User: How does a binder grip a site where acidic side chains crowd around hydrophobic ones? My target is a DUF2750 domain-containing protein from Ferrimonas.

Target sequence: MSDNPIQPEIRAFIDAVTESGQIWALSAGDDWVVVDSAEFEETDALPLFSSEAGAKAICQDEWAEYVPTAIPVAEFFDSWLESLSEDQVVVGIDWDPSLEGVEIDPFELAKLMADKEV

Starting nanobody: EVQLVESGGGVVQPGGSLRLSCAASGFTLSHYSMYWYRQAAGIERELIASIARGGGTDYVDSVKGRFTISRDNSENTMYLQMNSLRAEDTGLYYCAKRRLGFLDLGSRELRRSPVWGQGTLVTVSS

A model of the two together, with the target as the first chain:
Amino acid sequence: MSDNPIQPEIRAFIDAVTESGQIWALSAGDDWVVVDSAEFEETDALPLFSSEAGAKAICQDEWAEYVPTAIPVAEFFDSWLESLSEDQVVVGIDWDPSLEGVEIDPFELAKLMADKEV
Amino acid sequence: EVQLVESGGGVVQPGGSLRLSCAASGFTLSHYSMYWYRQAAGIERELIASIARGGGTDYVDSVKGRFTISRDNSENTMYLQMNSLRAEDTGLYYCAKRRLGFLDLGSRELRRSPVWGQGTLVTVSS
């Protein structure tokens, strides 16, 4: 629900990436790994992580070939949001290896991150 | 390596039942959307049932109410329970896993391709 307080998982993510200046995702060569959204039909989800360790924890078994890769927060704002929205891709927030966790619209995440500055 | 192995096909009379299995190895089945397809002679392979990684199921109209897709995560296996079988259900049945997507921000393309099993034959005849 759009009126709820920021979920704790999202708040923890925002705090960490704001401090480090980096967001982690999983790369496959020049591409970025996405999965089916668990919450939304006909929607893909891009897993994002607040740390390299969290991203690396996912890279087991069939995911072992994918590479935790840092993205500057400024690049996420400047280059990623429009492309994710156009492709109907939501973002997953610090999922554990079971691939369960919070999903959020990338523009909503960006808005929350901008508000953190205060 | 990722593998899907279908089993449980056979010959059955109209009105009968079969349960197909799709044993998965090399990946955790519940992390992916999974699919059953069928292929009758001279026809392209068609999607008949799906189970989303979140657990939701969907079916084409011709099998709704007769077929049930399910999975057992402890056995890493997906099933298709087929009841009230008809002659037109005859065909080769495949399970499929949707690959992870690969997003290319430079070209704004999202690529996906399925991984297939070998198929199991279902024949409905008197």

Expert: It has to cover nonpolar surface without burying charges that lack partners. The structures and outcomes here are all computed predictions rather than measurements. Numbering runs sequentially along each chain, without an antibody scheme, and each candidate is compared with the baseline, the best design so far.

User: Would L103N with R111P, both in the binder's CDR3 loop, help or hurt the interaction?

Expert: They are predicted to hurt. Neither this candidate nor the starting design has a reliably modelled position on the target, so contacts cannot say why.

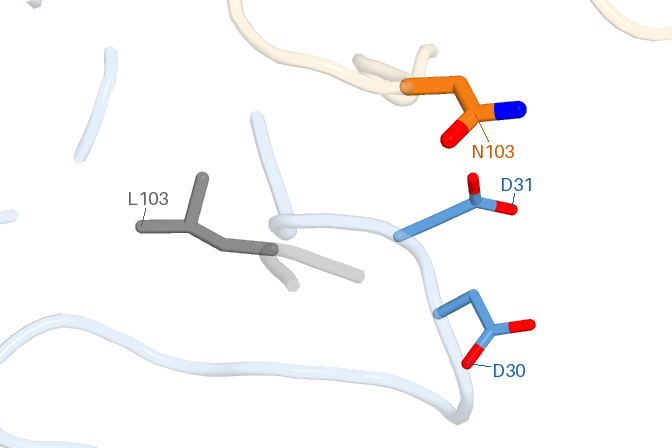
L103N near target Asp30 and Asp31, with the old binder laid onto the new pose, the old side chain gray, the new one orange and target residues blue. Each close-up shows one of several predicted models, with close polar atoms joined by dashes; the description keeps to bonds found in a majority of the models.

User: Would you expect Y35G in CDR1 with F102N in CDR3 to destabilise the complex?

Expert: Yes, it is predicted to be less stable. Both swaps remove aromatic rings, but the binding geometry is too uncertain to show what either contributes.

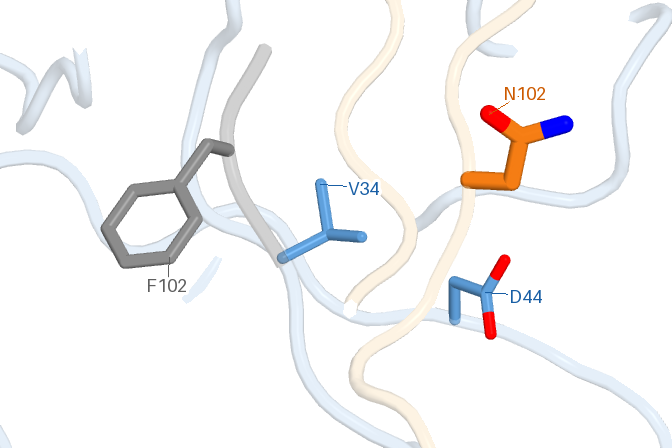
F102N near target Val34 and Asp44, with the old binder overlaid on the new pose.

User: What is the impact of R53I, in CDR2, on binding strength?

Expert: Predicted binding strength decreases. Losing a positive charge may be costly against an acidic target, though no dependable pose supports that inference.

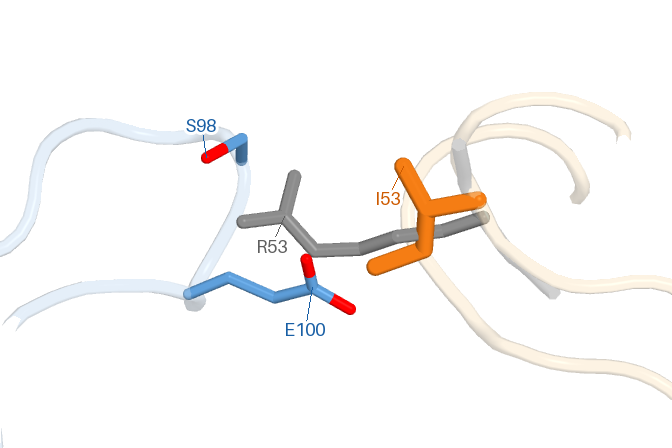
R53I near target Ser98 and Glu100, with the old binder overlaid on the new pose.

User: With L103R and D104K in CDR3, would you call the binder stronger or weaker?

Expert: Weaker, by prediction, and its placement remains unresolved. Simply adding positive charge does not appear to be enough.

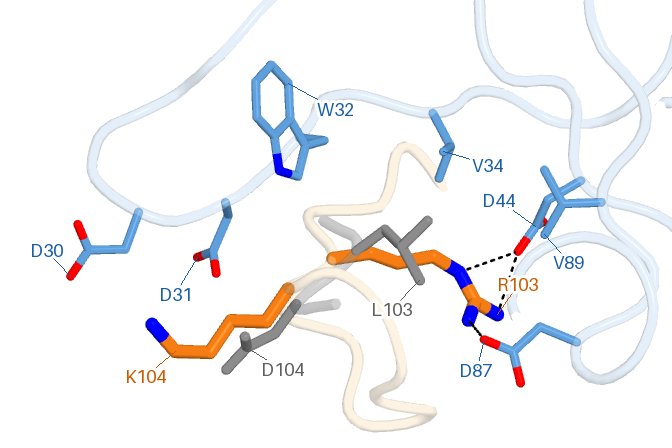
L103R and D104K with target Asp30, Asp31, Trp32, Val34 and Asp44.

User: Would D104G alone help or hurt?

Expert: It is predicted to hurt, so the starting design remains the baseline. Glycine removes a negative charge and may loosen CDR3, but there are no trustworthy contacts to consult.

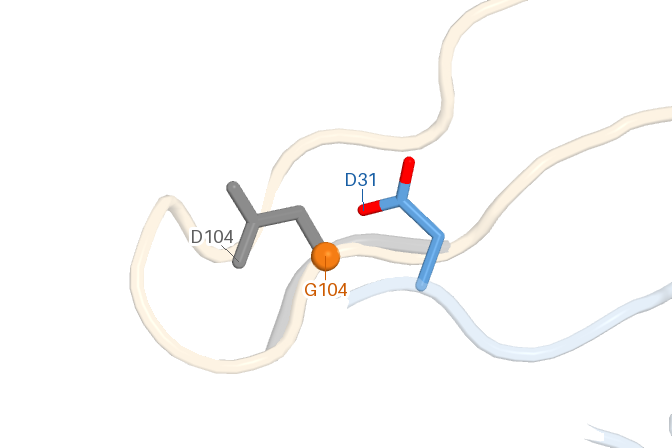
D104G beside target Asp31.

User: Would H31F in CDR1 with L105I in CDR3 destabilise the complex?

Expert: No, the complex is predicted to be far more stable, and this candidate becomes the baseline. The binder now takes a well-defined position. Its Phe31 rests against target Glu62, Ser98 and Leu99, while its Ile105 meets target Ser79 and Trp80 on a helix. Nonpolar contacts at separate patches plausibly anchor both loops, although neither swap can be credited alone.

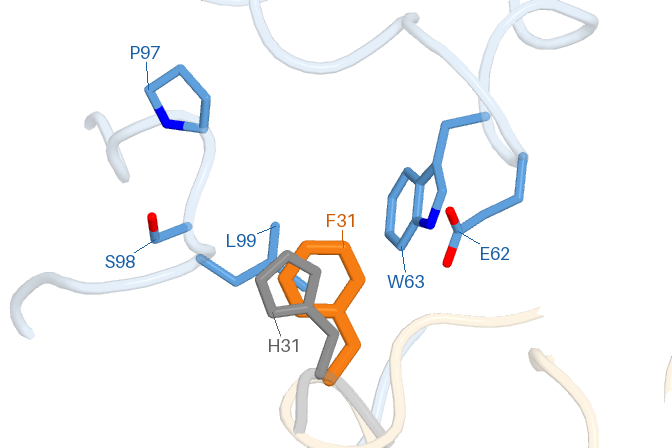
H31F with target Glu62, Trp63, Pro97, Ser98 and Leu99.

User: How do D104R and R108Y, both in CDR3, affect binding strength?

Expert: Predicted strength is about the same, so neither swap is kept. Binder Asp104 sits near the like-charged target Asp31, and arginine turns that into a salt bridge. Meanwhile, binder Arg108 gives up salt bridges to target Glu82 and Glu86, and the tyrosine instead hydrogen-bonds to target Asp44 and touches Asp87 and Val89. Binder Leu100 also gains contact with target Val33, and binder Gly106 a backbone hydrogen bond to target Ser83. Gains and losses may cancel.

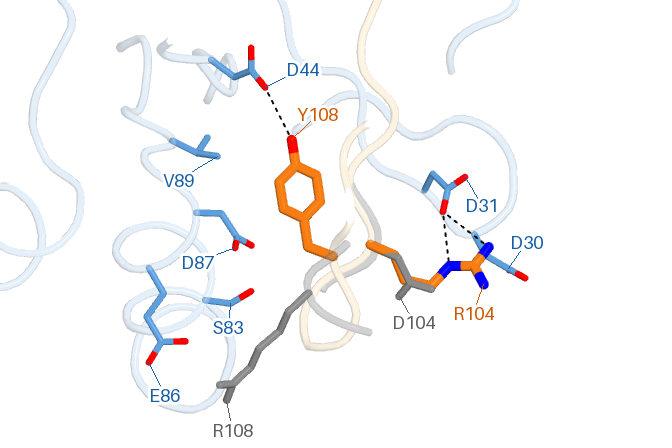
R108Y and D104R with target Asp31, Asp44, Glu86, Asp87 and Val89.

User: Would F102L with R108N, again in CDR3, make a stronger or weaker binder?

Expert: A stronger one, as modelled, and both swaps join the baseline. Binder Asn108 trades the arginine's salt bridges for hydrogen bonds to target Ser83 and Glu86, suggesting that a short polar group suits this helix. Binder Leu102 keeps the phenylalanine's contact with target Asp31 but loses Ala28, Val33 and Tyr66.

Elsewhere, binder Tyr35 now touches target Glu42 and hydrogen-bonds to its backbone, binder Ser50 meets target Glu41, and binder Thr28 loses a hydrogen bond to target Glu62. The benefit could come from either swap or this wider adjustment.

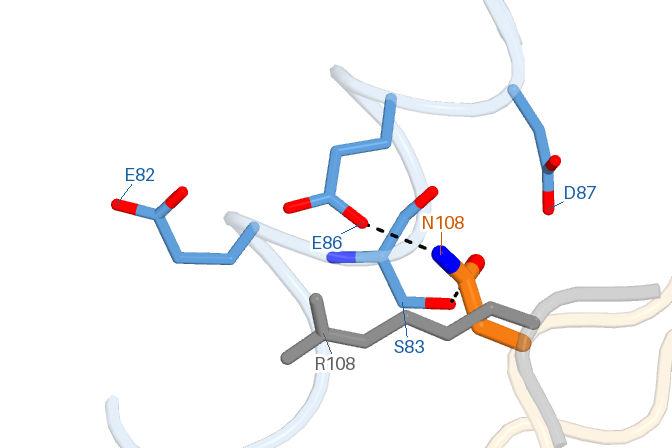
R108N with target Glu82, Ser83, Glu86 and Asp87.

User: Would Y35N in CDR1 with L103Y in CDR3 help or hurt?

Expert: They hurt badly in the prediction, leaving no reliable pose. In the baseline, binder Tyr35 holds target Glu42, while binder Leu103 lies against target Trp32 and Val34 and pairs its backbone with Trp32. Asparagine may be too short for the first role, or tyrosine too bulky for the second.

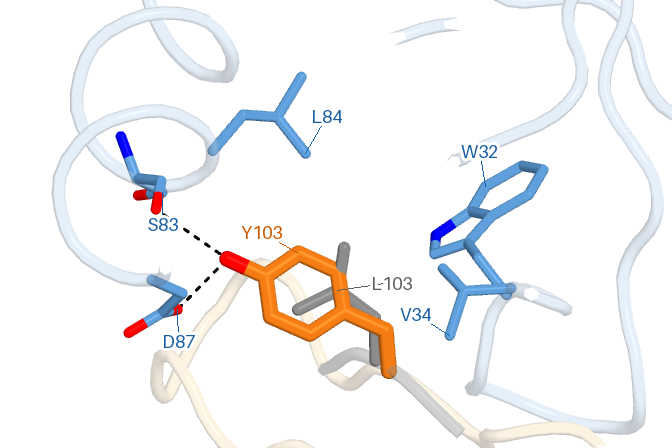
L103Y with target Trp32, Val34, Ser83, Leu84 and Asp87.

User: Would you expect G54V in CDR2 with G101I in CDR3 to destabilise the complex?

Expert: Yes, severe destabilisation is predicted, and the binder's placement becomes uncertain. Its Gly54 and Gly101 make backbone-to-backbone hydrogen bonds with target Ala38 and Val34, respectively. Branched side chains could obstruct such close approaches or disfavor the backbone shapes they need.

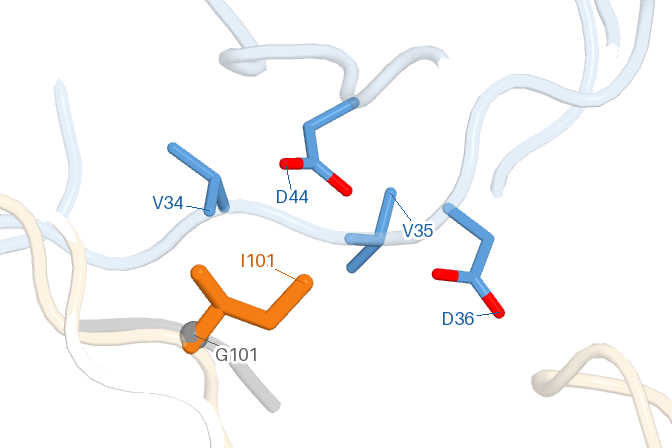
G101I with target Val34, Val35, Asp36 and Asp44.

User: Identify the impact of S50N in CDR2 with L110D in CDR3.

Expert: Computed binding strength falls sharply, with no convincing pose left. In the baseline, binder Ser50 touches target Glu41, and binder Leu110 sits against target Asp44 and Asp87. Another aspartate there would probably be repelled, though S50N may share the blame.

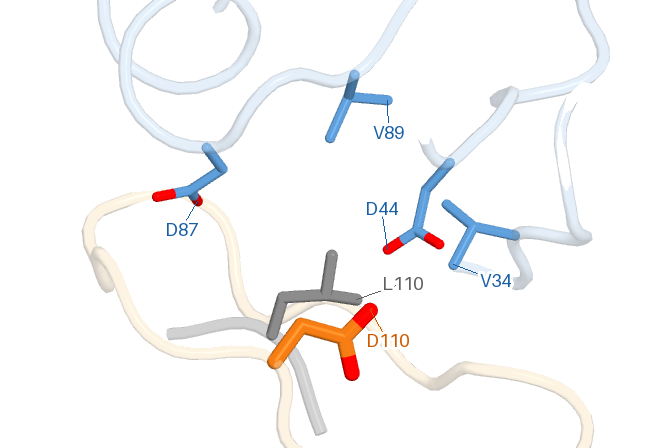
L110D with target Val34, Asp44, Asp87 and Val89.

User: With L110Y alone, is the binder stronger or weaker?

Expert: Weaker, according to the prediction. Tyrosine keeps the leucine's contacts, reaches target Val34 and hydrogen-bonds to target Asp44. However, binder Tyr35 and Ser50 lose their hold on target Glu42 and Glu41. The larger ring may shift the binder at a cost exceeding its local gains.

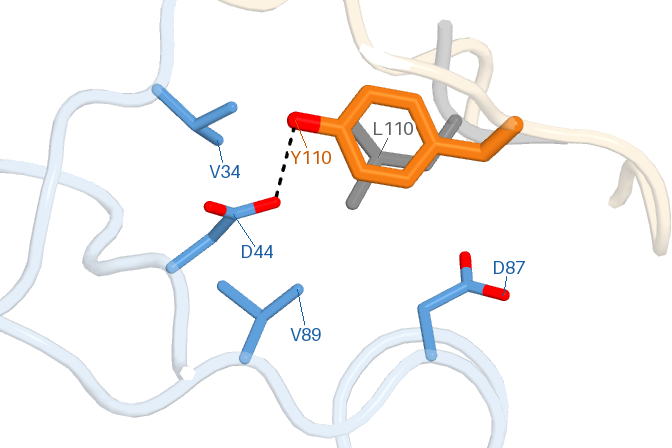
L110Y with target Val34, Asp44, Asp87 and Val89.

User: Would S33N, in CDR1, help or hurt?

Expert: It is predicted to help, and it joins the baseline. Like serine, asparagine touches target Asp36 and makes a backbone hydrogen bond to it. Binder Leu110 gains contact with target Val34, while binder Tyr35 releases target Glu42 and binder Thr28 loses a backbone hydrogen bond to target Glu62. These contacts do not clearly explain the improvement.

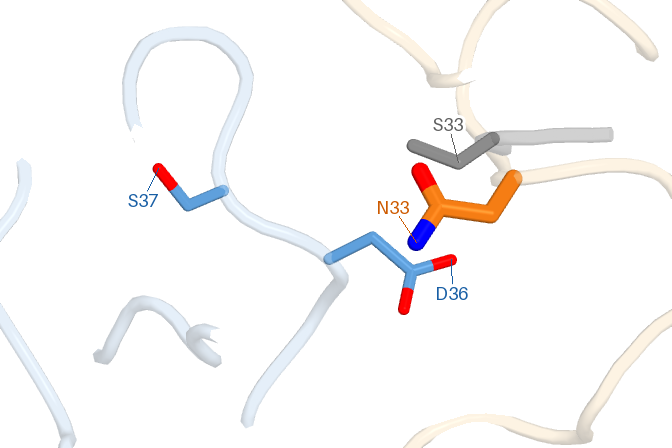
S33N with target Asp36 and Ser37.

User: Would Y32R in CDR1 with L103N in CDR3 destabilise the complex?

Expert: Yes, the modelled complex is much less stable and loses its defined arrangement. The swaps replace binder Tyr32, which hydrogen-bonds to target Glu62, and binder Leu103, which covers target Val34 and pairs with the backbone of target Trp32. Polar asparagine probably suits that patch poorly, but its effect cannot be separated from the arginine's.

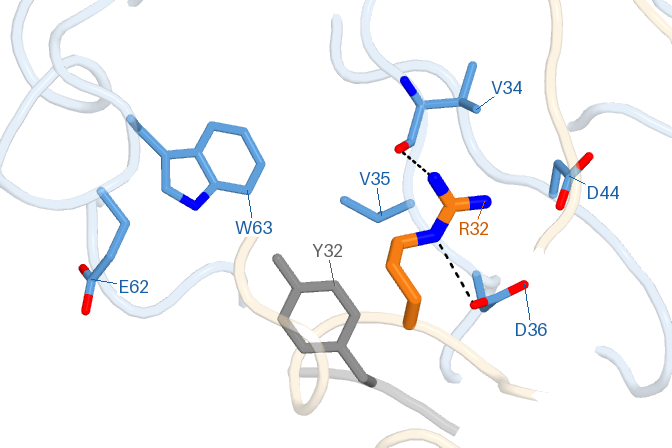
Y32R with target Val35, Asp36, Asp44, Glu62 and Trp63.

User: What does G54V alone do to binding strength?

Expert: Predicted strength drops steeply, and the baseline stays. Binder Gly54 only grazes target Ala38, whereas valine presses against Ala38 and Glu39. The added contact may come with crowding or strain in CDR2. This swap could therefore account for the earlier loss alongside G101I, although the baseline differs.

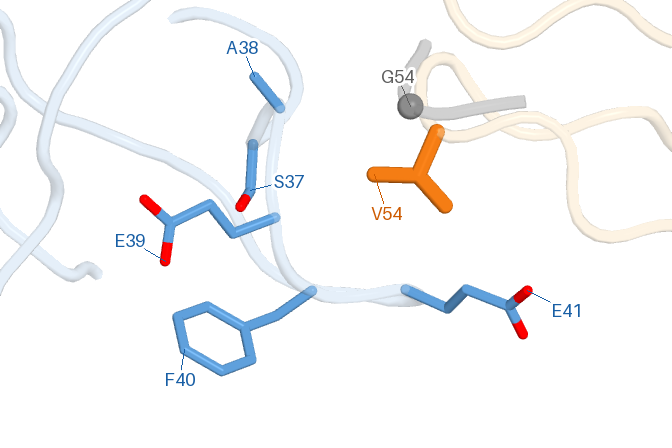
G54V with target Ser37, Ala38, Glu39, Phe40 and Glu41.

User: Which design comes out best overall?

Expert: The one carrying H31F, S33N, F102L, L105I and R108N. It is predicted to bind far better than the start, with a confidently modelled interface.

Its sequence: EVQLVESGGGVVQPGGSLRLSCAASGFTLSFYNMYWYRQAAGIERELIASIARGGGTDYVDSVKGRFTISRDNSENTMYLQMNSLRAEDTGLYYCAKRRLGLLDIGSNELRRSPVWGQGTLVTVSS

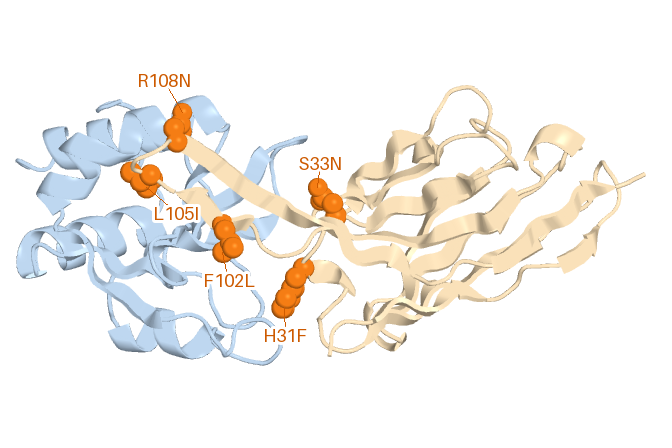
The whole final complex, with the target pale blue, the binder pale orange and side chains that differ from the start as orange spheres.

User: What does this target want from a binder?

Expert: The predictions favor a CDR3 that pairs backbones with a target strand, joining binder Gly101 to target Val34 and binder Leu103 to target Trp32. Nonpolar side chains flank that pairing: binder Leu100 against target Val33, Val35, Trp63 and Tyr66, binder Ile105 against target Trp80, and binder Leu110 against target Val34. In CDR1, Phe31 covers target Ser98 and Leu99.

They also favor well-placed partners for the acids. Binder Arg98 and Arg112 form salt bridges with target Asp36 and Asp44, while binder Arg53, Lys97 and Arg111 pair with target Glu103, Glu62 and Asp31, respectively. The binder's neutral Tyr32, Asn33 and Asn108 add hydrogen bonds.

In the binder, the predictions argue against valine at 54, isoleucine at 53, glycine at 104 and tyrosine at 110. An acid at 110 and replacements for Leu103 also look unfavorable, though that evidence comes only from paired swaps. Extra contacts or positive charges do not by themselves ensure stronger predicted binding.